# Side-chain replacements in a nanobody against an SLT domain protein

The target was a transglycosylase SLT domain-containing protein from the Parcubacteria group, possibly a single domain of the full protein. Its binding site combined an N-terminal strand with a neighbouring helical surface bearing both acidic and hydrophobic side chains.

Target sequence: MKVVEITSVASVEEAIAAEAKAEGVSPTLAKSIAFCESTNRQYIANGQVLRGKKNPADVGLFQINEKYHLEKSRELGFDIYTSEGNIGYAMWLLKNEGSRHWNPSRRCWQA

The binder was a nanobody of 122 residues, starting from this sequence: EVQVVESGGGLVQPGGSLRLSCAASGFSFSTGLVRVGWYRQAPGNQHERVAIISSGYTTTYPDSVKGRFTISRDNAKNTGYLQMNSLKSEDTAVYYCATEILSPDFIIKEYWGQGTQVTVSS

Backbone model:
């Protein structure tokens, strides 16, 4: 039998806020970090993932460093090279390890 | 071709236990952000949310079931679970599994199964 399906569309900010709420972390903090780290961008114009200018290992919306985080993110089932996986892993980090992974940009997101 | 199928319901005496399963197909718990929820509805009542587990494994329960019900998920098996202990007559209801999926283009899809009956009767 067919399941009941409900479909809607979210903005980047709405998706971040929803996942932050689901994980019990501040939606305002999460949105600020993403804006400061990537201006809410997962990808560049050619469709490739956004990478940090100073550190090309920093990936996507939350500039998650793949050298330090890729193994754990995969273990938890988050694909940091996608928008939703980058958000999901960032929220897991905020919940379990706090904001210290984004300390270099703290002056932006705490202002 | 998406399916969400509940199982494990049945008749149980007060104080007993049941474990419900929520088997999903047509999408993967491992891709995207998937929340799994259990809801129940007794005749004449609205749906009551009884457990939620997020992609990050954060669980939430209302006071009516906290300490007695435990939600879990096994992403490798594409299955969610609800362990129900210390069952009471007021837990009698049809139990539904619902999944909420955030996909790559920020399309949110919710899928609801058909439900499984749980009856707690002395």
């Amino acid at each position: 039998m067919k399941v009941v399906e409900i479909t809607s569309v979210a903005s980047v900010e709405e998706a971040i806020a929803a996942e932050a709420k689901a994980e019990g972390v501040s939606p305002t903090l999460a949105k600020s970090i993403a804006f400061c780290e990537s201006t809410n961008r997962q990808y560049i114009a050619n469709g490739q993932v956004l990478r940090g200018k100073k550190n090309p290992a920093d990936v996507g919306l939350f500039q998650i460093n793949e050298k330090y985080h890729l193994e754990k993110s995969r273990e938890l089932g988050f694909d940091i090279y996608t928008s939703e996986g980058n958000i999901g892993y960032a929220m897991w980090l905020l919940k379990n390890e706090g904001s210290r992974h984004w300390n270099p940009s703290r002056r932006c997101w705490q202002a | 071709e998406v399916q969400v199928v509940e199982s494990g319901g049945g008749l149980v005496q007060p104080g007993g236990s049941l474990r419900l399963s929520c088997a999903a197909s047509g999408f993967s718990f491992s891709t995207g952000l998937v929340r799994v929820g259990w809801y129940r509805q007794a005749p004449g009542n609205q749906h009551e949310r009884v457990a939620i587990i997020s992609s990050g494994y954060t669980t939430t329960y209302p006071d009516s079931v906290k300490g007695r019900f435990t939600i879990s998920r096994d992403n490798a098996k594409n299955t969610g679970y609800l362990q129900m202990n210390s069952l009471k007559s007021e837990d009698t209801a049809v139990y539904y599994c619902a999944t909420e999926i955030l996909s790559p283009d920020f399309i949110i899809k919710e899928y609801w199964g058909q439900g499984t009956q749980v009856t707690v009767s002395s």

Residues are numbered sequentially along each chain, without an antibody numbering scheme. All structures and outcomes were computational predictions, untested by experiment.

At the start, the nanobody's third complementarity-determining region (CDR3) and the framework after it paired backbone to backbone with target Val4, Ile6, Ser8 and Ala10. CDR1, CDR2 and part of CDR3 lay against the helices. Each design was built on the best one so far, called the baseline, and compared with it.

## Glycine in place of Ser103

The first design put glycine in place of Ser103, a CDR3 residue that only grazed target Glu84. It was predicted to bind far more tightly and became the baseline. Gly103 remained just as peripheral, and binder Pro104 stopped resting against Glu84. No new contact explained the gain. Glycine tolerates backbone angles that other residues resist, so it may have relieved strain in the loop.

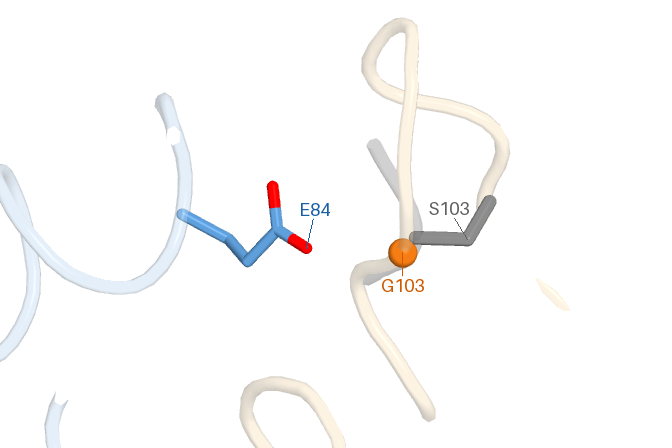
Glycine in place of Ser103 near target Glu84, with the old side chain gray, the new residue orange and the target blue. Here and below, any dashes link polar atoms that lie close in one sampled model; the text goes by what most predictions agree on, which may be fewer bonds.

## Tryptophan in place of Phe106

Tryptophan was tried in place of CDR3 Phe106, which shared a backbone hydrogen bond with target Ala10 and nestled among Ala10, Val12, Ala15, Ser83 and Ile87. The design underperformed in silico and was dropped. Trp106 lost the bond and touched only target Val12, Ala15 and Ser83, while contacts shifted elsewhere. The larger ring was probably too bulky to seat properly.

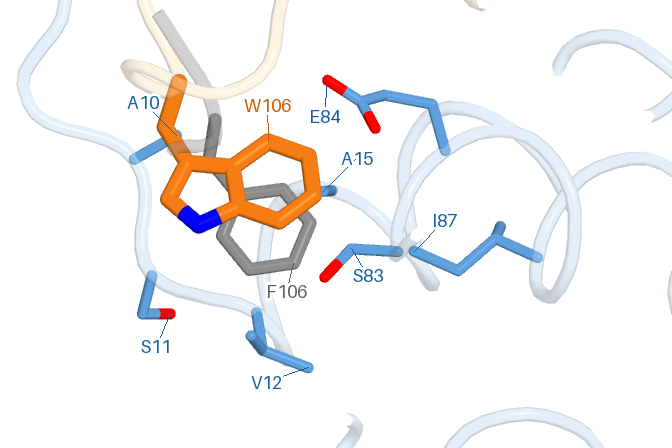
Tryptophan in place of Phe106, among target Ala10, Val12, Ala15, Ser83 and Ile87.

## Tyrosine in place of Gly103

Tyrosine went in place of binder Gly103, which had hardly any contact with target Glu84. Predicted binding was far weaker, so glycine stayed. The ring found no real partner, and binder Pro104 settled back against Glu84, as it had with serine. This suggested that position 103 acted through loop shape.

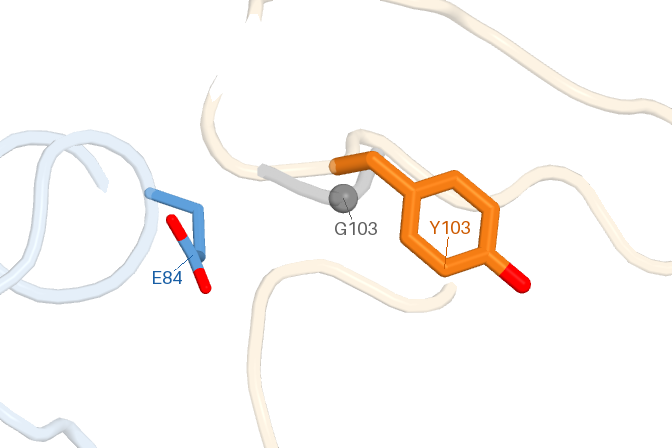
Tyrosine in place of Gly103, beside target Glu84.

## Leucine in place of Ser55

In CDR2, leucine was put in place of Ser55, which hydrogen-bonded to target Glu19 in the baseline. This design was predicted to bind more weakly and was set aside. Leu55 lay against target Phe78, but that nonpolar contact apparently did not repay the loss of a hydroxyl beside an acidic surface.

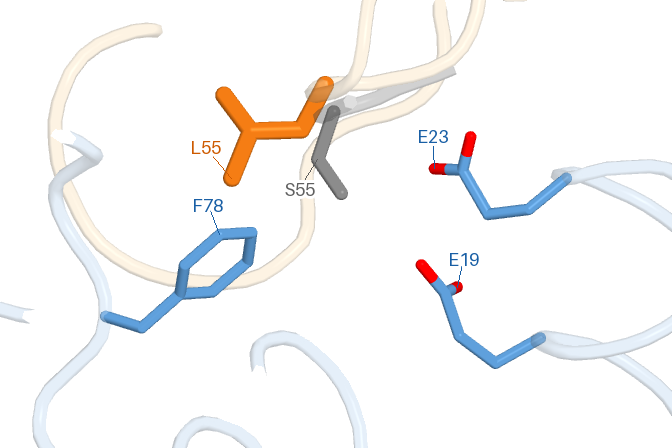
Leucine in place of Ser55, with target Glu19, Glu23 and Phe78.

## Leucine in place of Gly56

The next design had leucine in place of CDR2 Gly56, whose only contact was a backbone hydrogen bond to target Glu23. It outperformed the baseline in silico and was carried forward. Leu56 kept the bond and packed against target Glu23, Phe78, Met91 and Trp92, probably filling a largely hydrophobic hollow. Binder Arg35 also gained a salt bridge to target Glu19, and binder Ser55 a hydrogen bond to target Glu23.

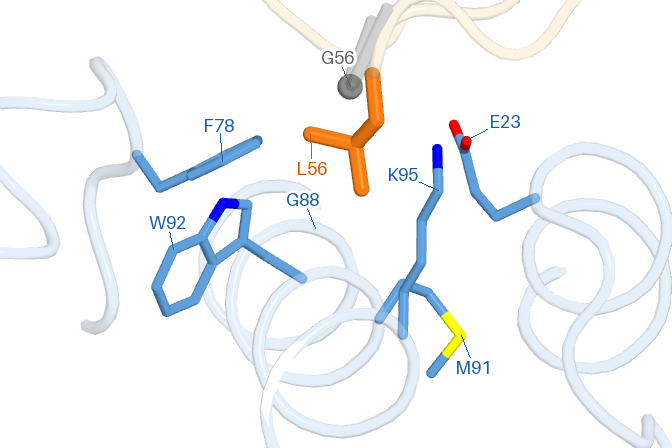
Leucine in place of Gly56, with target Glu23, Phe78, Met91 and Trp92.

## Arginine in place of Ile101 and leucine in place of Phe106

Two CDR3 replacements came together: arginine in place of Ile101, which had no lasting target contact, and leucine in place of Phe106, which sat among target Ala10, Val12, Ala15, Ser83 and Ile87. The pair was predicted to bind more tightly, and both entered the baseline. Arg101 likewise found no stable partner, while Leu106 kept the backbone bond to Ala10 and all the packing except that with Ile87. These contacts did not explain the gain, and neither replacement could be credited alone.

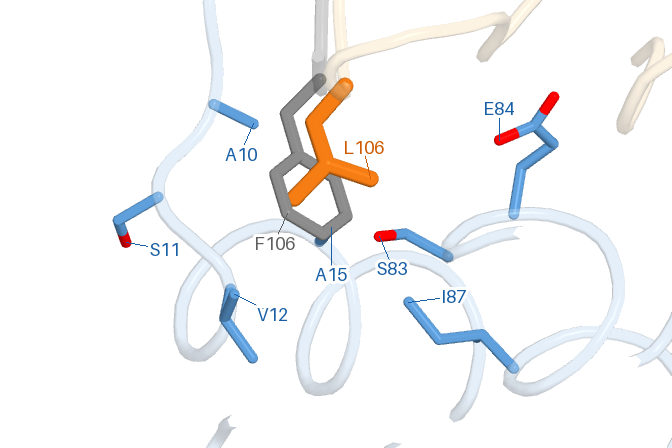
Leucine in place of Phe106, among target Ala10, Val12, Ala15, Ser83 and Ile87.

## Threonine in place of Ile108 and phenylalanine in place of Lys109

Along the paired CDR3 strand, threonine went in place of Ile108 and phenylalanine in place of Lys109. The isoleucine had touched target Ala10; the lysine had formed a salt bridge with target Glu5 and a hydrogen bond with Thr7. The combination underperformed in silico and was discarded. Thr108 kept its backbone pairing with target Ser8 and added hydrogen bonds there, but left Ala10. Phe109 merely leaned on Thr7. Either the lost packing or the lost polar contacts could have been responsible.

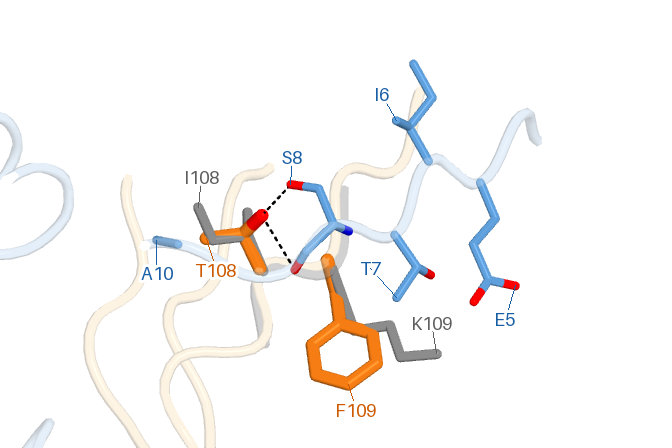
Threonine in place of Ile108 and phenylalanine in place of Lys109, along target Glu5, Thr7, Ser8 and Ala10.

## Valine in place of Leu33

Valine was tested in place of CDR1 Leu33, which touched target Glu19, Phe78 and Gly88. Predicted binding was about the same, and the baseline kept leucine. The shorter side chain no longer reached Gly88. Binder Gly32 gained a backbone hydrogen bond with target Gly77 while CDR2 lost some contacts, so gains and losses may have cancelled.

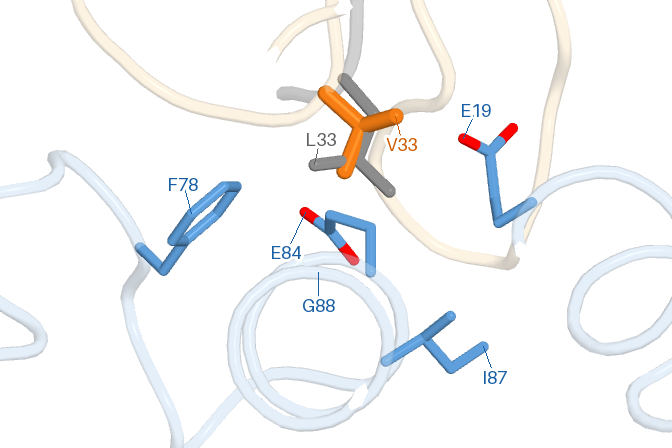
Valine in place of Leu33, with target Glu19, Phe78 and Gly88.

## Phenylalanine in place of Leu56

Phenylalanine went in place of binder Leu56, which lay against target Glu23, Phe78, Met91 and Trp92. The design was predicted to bind more weakly, and leucine remained. Phe56 kept those contacts and also reached target Lys95, but binder Ser55 lost its hydrogen bond to Glu23. The hollow seemed to suit leucine better than either glycine or a larger, rigid ring.

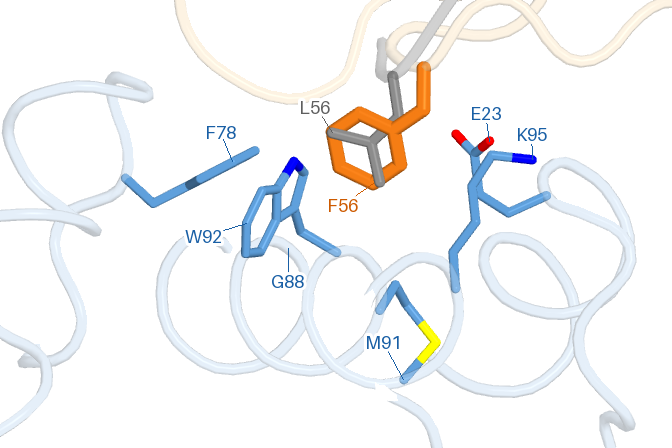
Phenylalanine in place of Leu56, with target Glu23, Phe78, Met91, Trp92 and Lys95.

## Asparagine in place of Lys109

This design carried asparagine in place of binder Lys109, the partner of target Glu5 and Thr7. It ran level with the baseline in silico and was not adopted. Asn109 hydrogen-bonded to both target residues, suggesting that a neutral polar group could stand in for the positive charge.

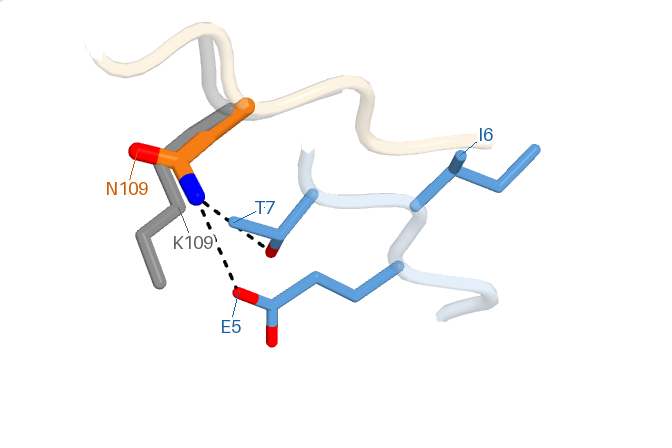
Asparagine in place of Lys109, opposite target Glu5, Ile6 and Thr7.

## Histidine in place of Gly103

Histidine was put in place of binder Gly103, still at the fringe of target Glu84. The design underperformed by a wide margin in silico, and glycine was retained. His103 scarcely met the target, binder Pro104 again pressed on Glu84, and binder Leu102 and Lys109 lost contacts. Serine, tyrosine and histidine had now all fared much worse than glycine, consistent with a loop conformation that disfavored a side chain here.

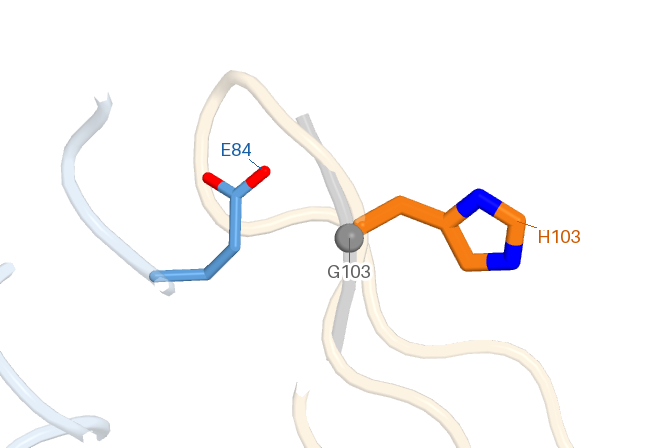
Histidine in place of Gly103, beside target Glu84.

## Phenylalanine in place of Arg35

In CDR1, phenylalanine went in place of Arg35, which formed a salt bridge with target Glu19 and touched Ala22. Far weaker binding was predicted, so arginine stayed. Phe35 touched both residues but could not pair with the charge, and binder Ser55 and Leu56 lost their hydrogen bonds to target Glu23. The salt bridge may therefore have helped to position CDR2 as well.

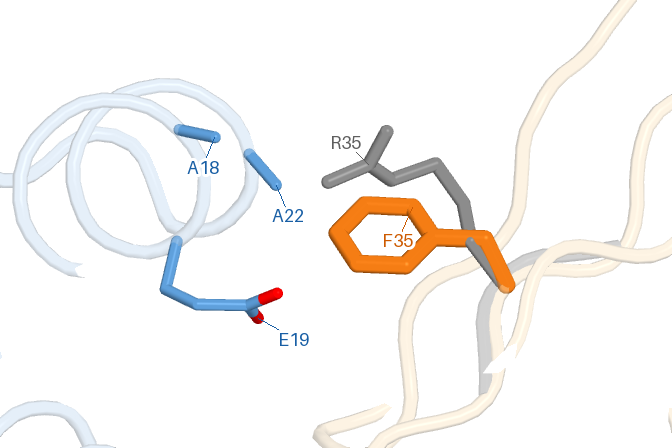
Phenylalanine in place of Arg35, with target Ala18, Glu19 and Ala22.

## Aspartate in place of Tyr111

Aspartate was tried in place of CDR3 Tyr111, which lay across target Val3 and Glu5. The design underperformed in silico and was not kept. Asp111 gave up that packing and brought a negative charge close to Glu5. Repulsion and the missing ring probably both contributed.

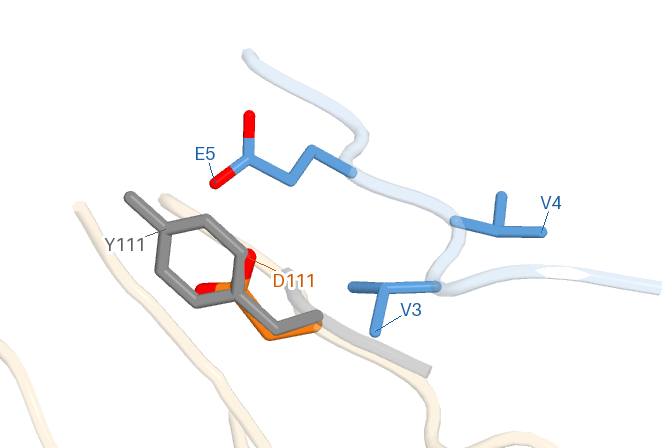
Aspartate in place of Tyr111, opposite target Val3, Val4 and Glu5.

## Tyrosine in place of Thr58 and valine in place of Lys109

Another design combined tyrosine in place of CDR2 Thr58 with valine in place of CDR3 Lys109. The threonine had hydrogen-bonded to target Glu23 and Lys95, and the lysine had engaged target Glu5 and Thr7. The design was predicted to bind far more weakly, and neither replacement was kept. Tyr58 only packed against target Glu23 and Gly24, and Val109 against Thr7. Losing polar contacts at both positions was the likely cause, though the cost could not be divided between them.

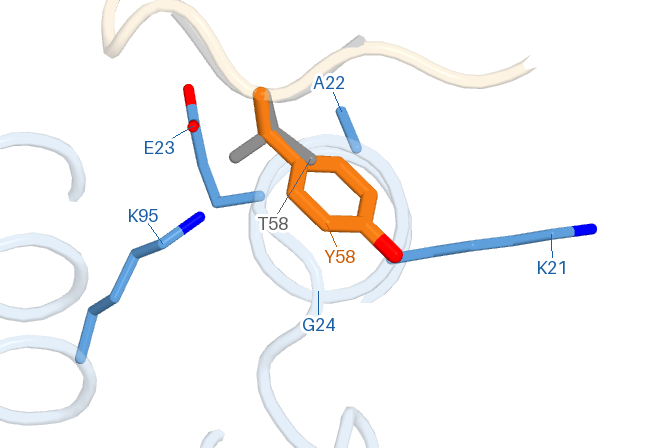
Tyrosine in place of Thr58, with target Glu23, Gly24 and Lys95.

## Histidine in place of Leu33

Histidine went in place of binder Leu33, the neighbour of target Glu19, Phe78 and Gly88. In silico the design underperformed, leaving the baseline unchanged. His33 touched target Phe78 and Glu84 and hydrogen-bonded to the latter's backbone, but it left Glu19 and Gly88, and CDR2 lost hydrogen bonds to target Glu23. A polar ring apparently fitted less well than leucine or valine.

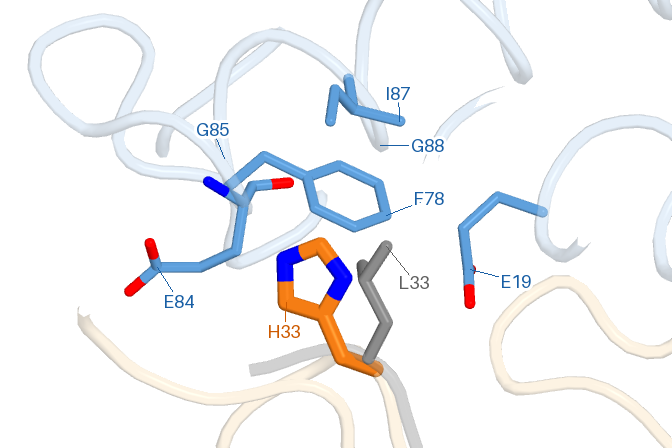
Histidine in place of Leu33, with target Glu19, Phe78, Glu84 and Gly88.

## Histidine in place of Pro104

Histidine was put in place of CDR3 Pro104, which only brushed target Glu84. Predicted binding hardly changed, and proline stayed. His104 made a backbone hydrogen bond to Glu84, while binder Val4 and Tyr111 lost contact with target Val3, perhaps offsetting it.

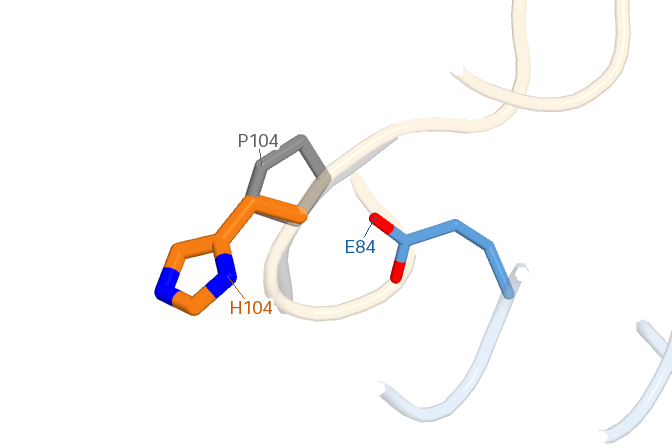
Histidine in place of Pro104, beside target Glu84.

## The resulting nanobody

The best design carried leucine in place of Gly56, arginine in place of Ile101, glycine in place of Ser103 and leucine in place of Phe106. It was predicted to bind far more tightly than the start, with a confidently modelled interface.

Final sequence: EVQVVESGGGLVQPGGSLRLSCAASGFSFSTGLVRVGWYRQAPGNQHERVAIISSLYTTTYPDSVKGRFTISRDNAKNTGYLQMNSLKSEDTAVYYCATERLGPDLIIKEYWGQGTQVTVSS

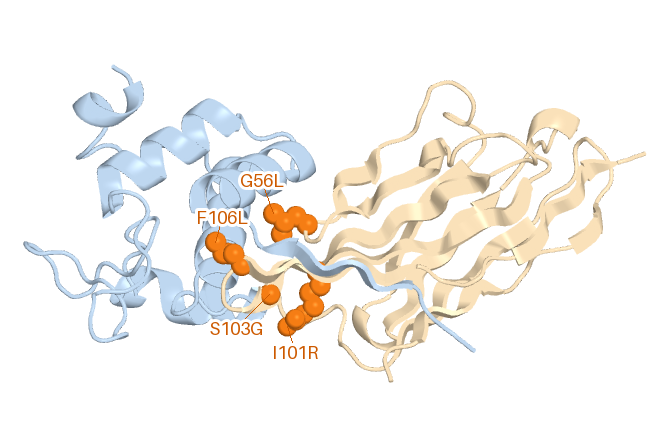
The final complex, with the target pale blue, the binder pale orange and side chains that differ from the start as orange spheres.

## What the predictions favored

Along the target's N-terminal strand and adjoining loop, the interface rested on backbone pairing by binder residues 106, 108, 110 and 112. The predictions favored tyrosine over aspartate at binder position 111, and a hydrogen-bonding side chain at 109, either lysine or asparagine, facing target Glu5 and Thr7. Binder position 106 suited a hydrophobic residue smaller than tryptophan. Glycine was strongly preferred at 103, despite making almost no contact.

On the helices, the predictions favored binder Arg35 opposite target Glu19, small hydroxyl-bearing residues at binder positions 55 and probably 58 near target Glu23, and aliphatic residues against target Phe78: leucine at binder position 56, and leucine or valine at 33.

The replacements to avoid in the binder were those that added a side chain at 103, put rings at 33 or 56, set an acid beside target Glu5, or traded the polar partners of the target's helical glutamates for nonpolar bulk.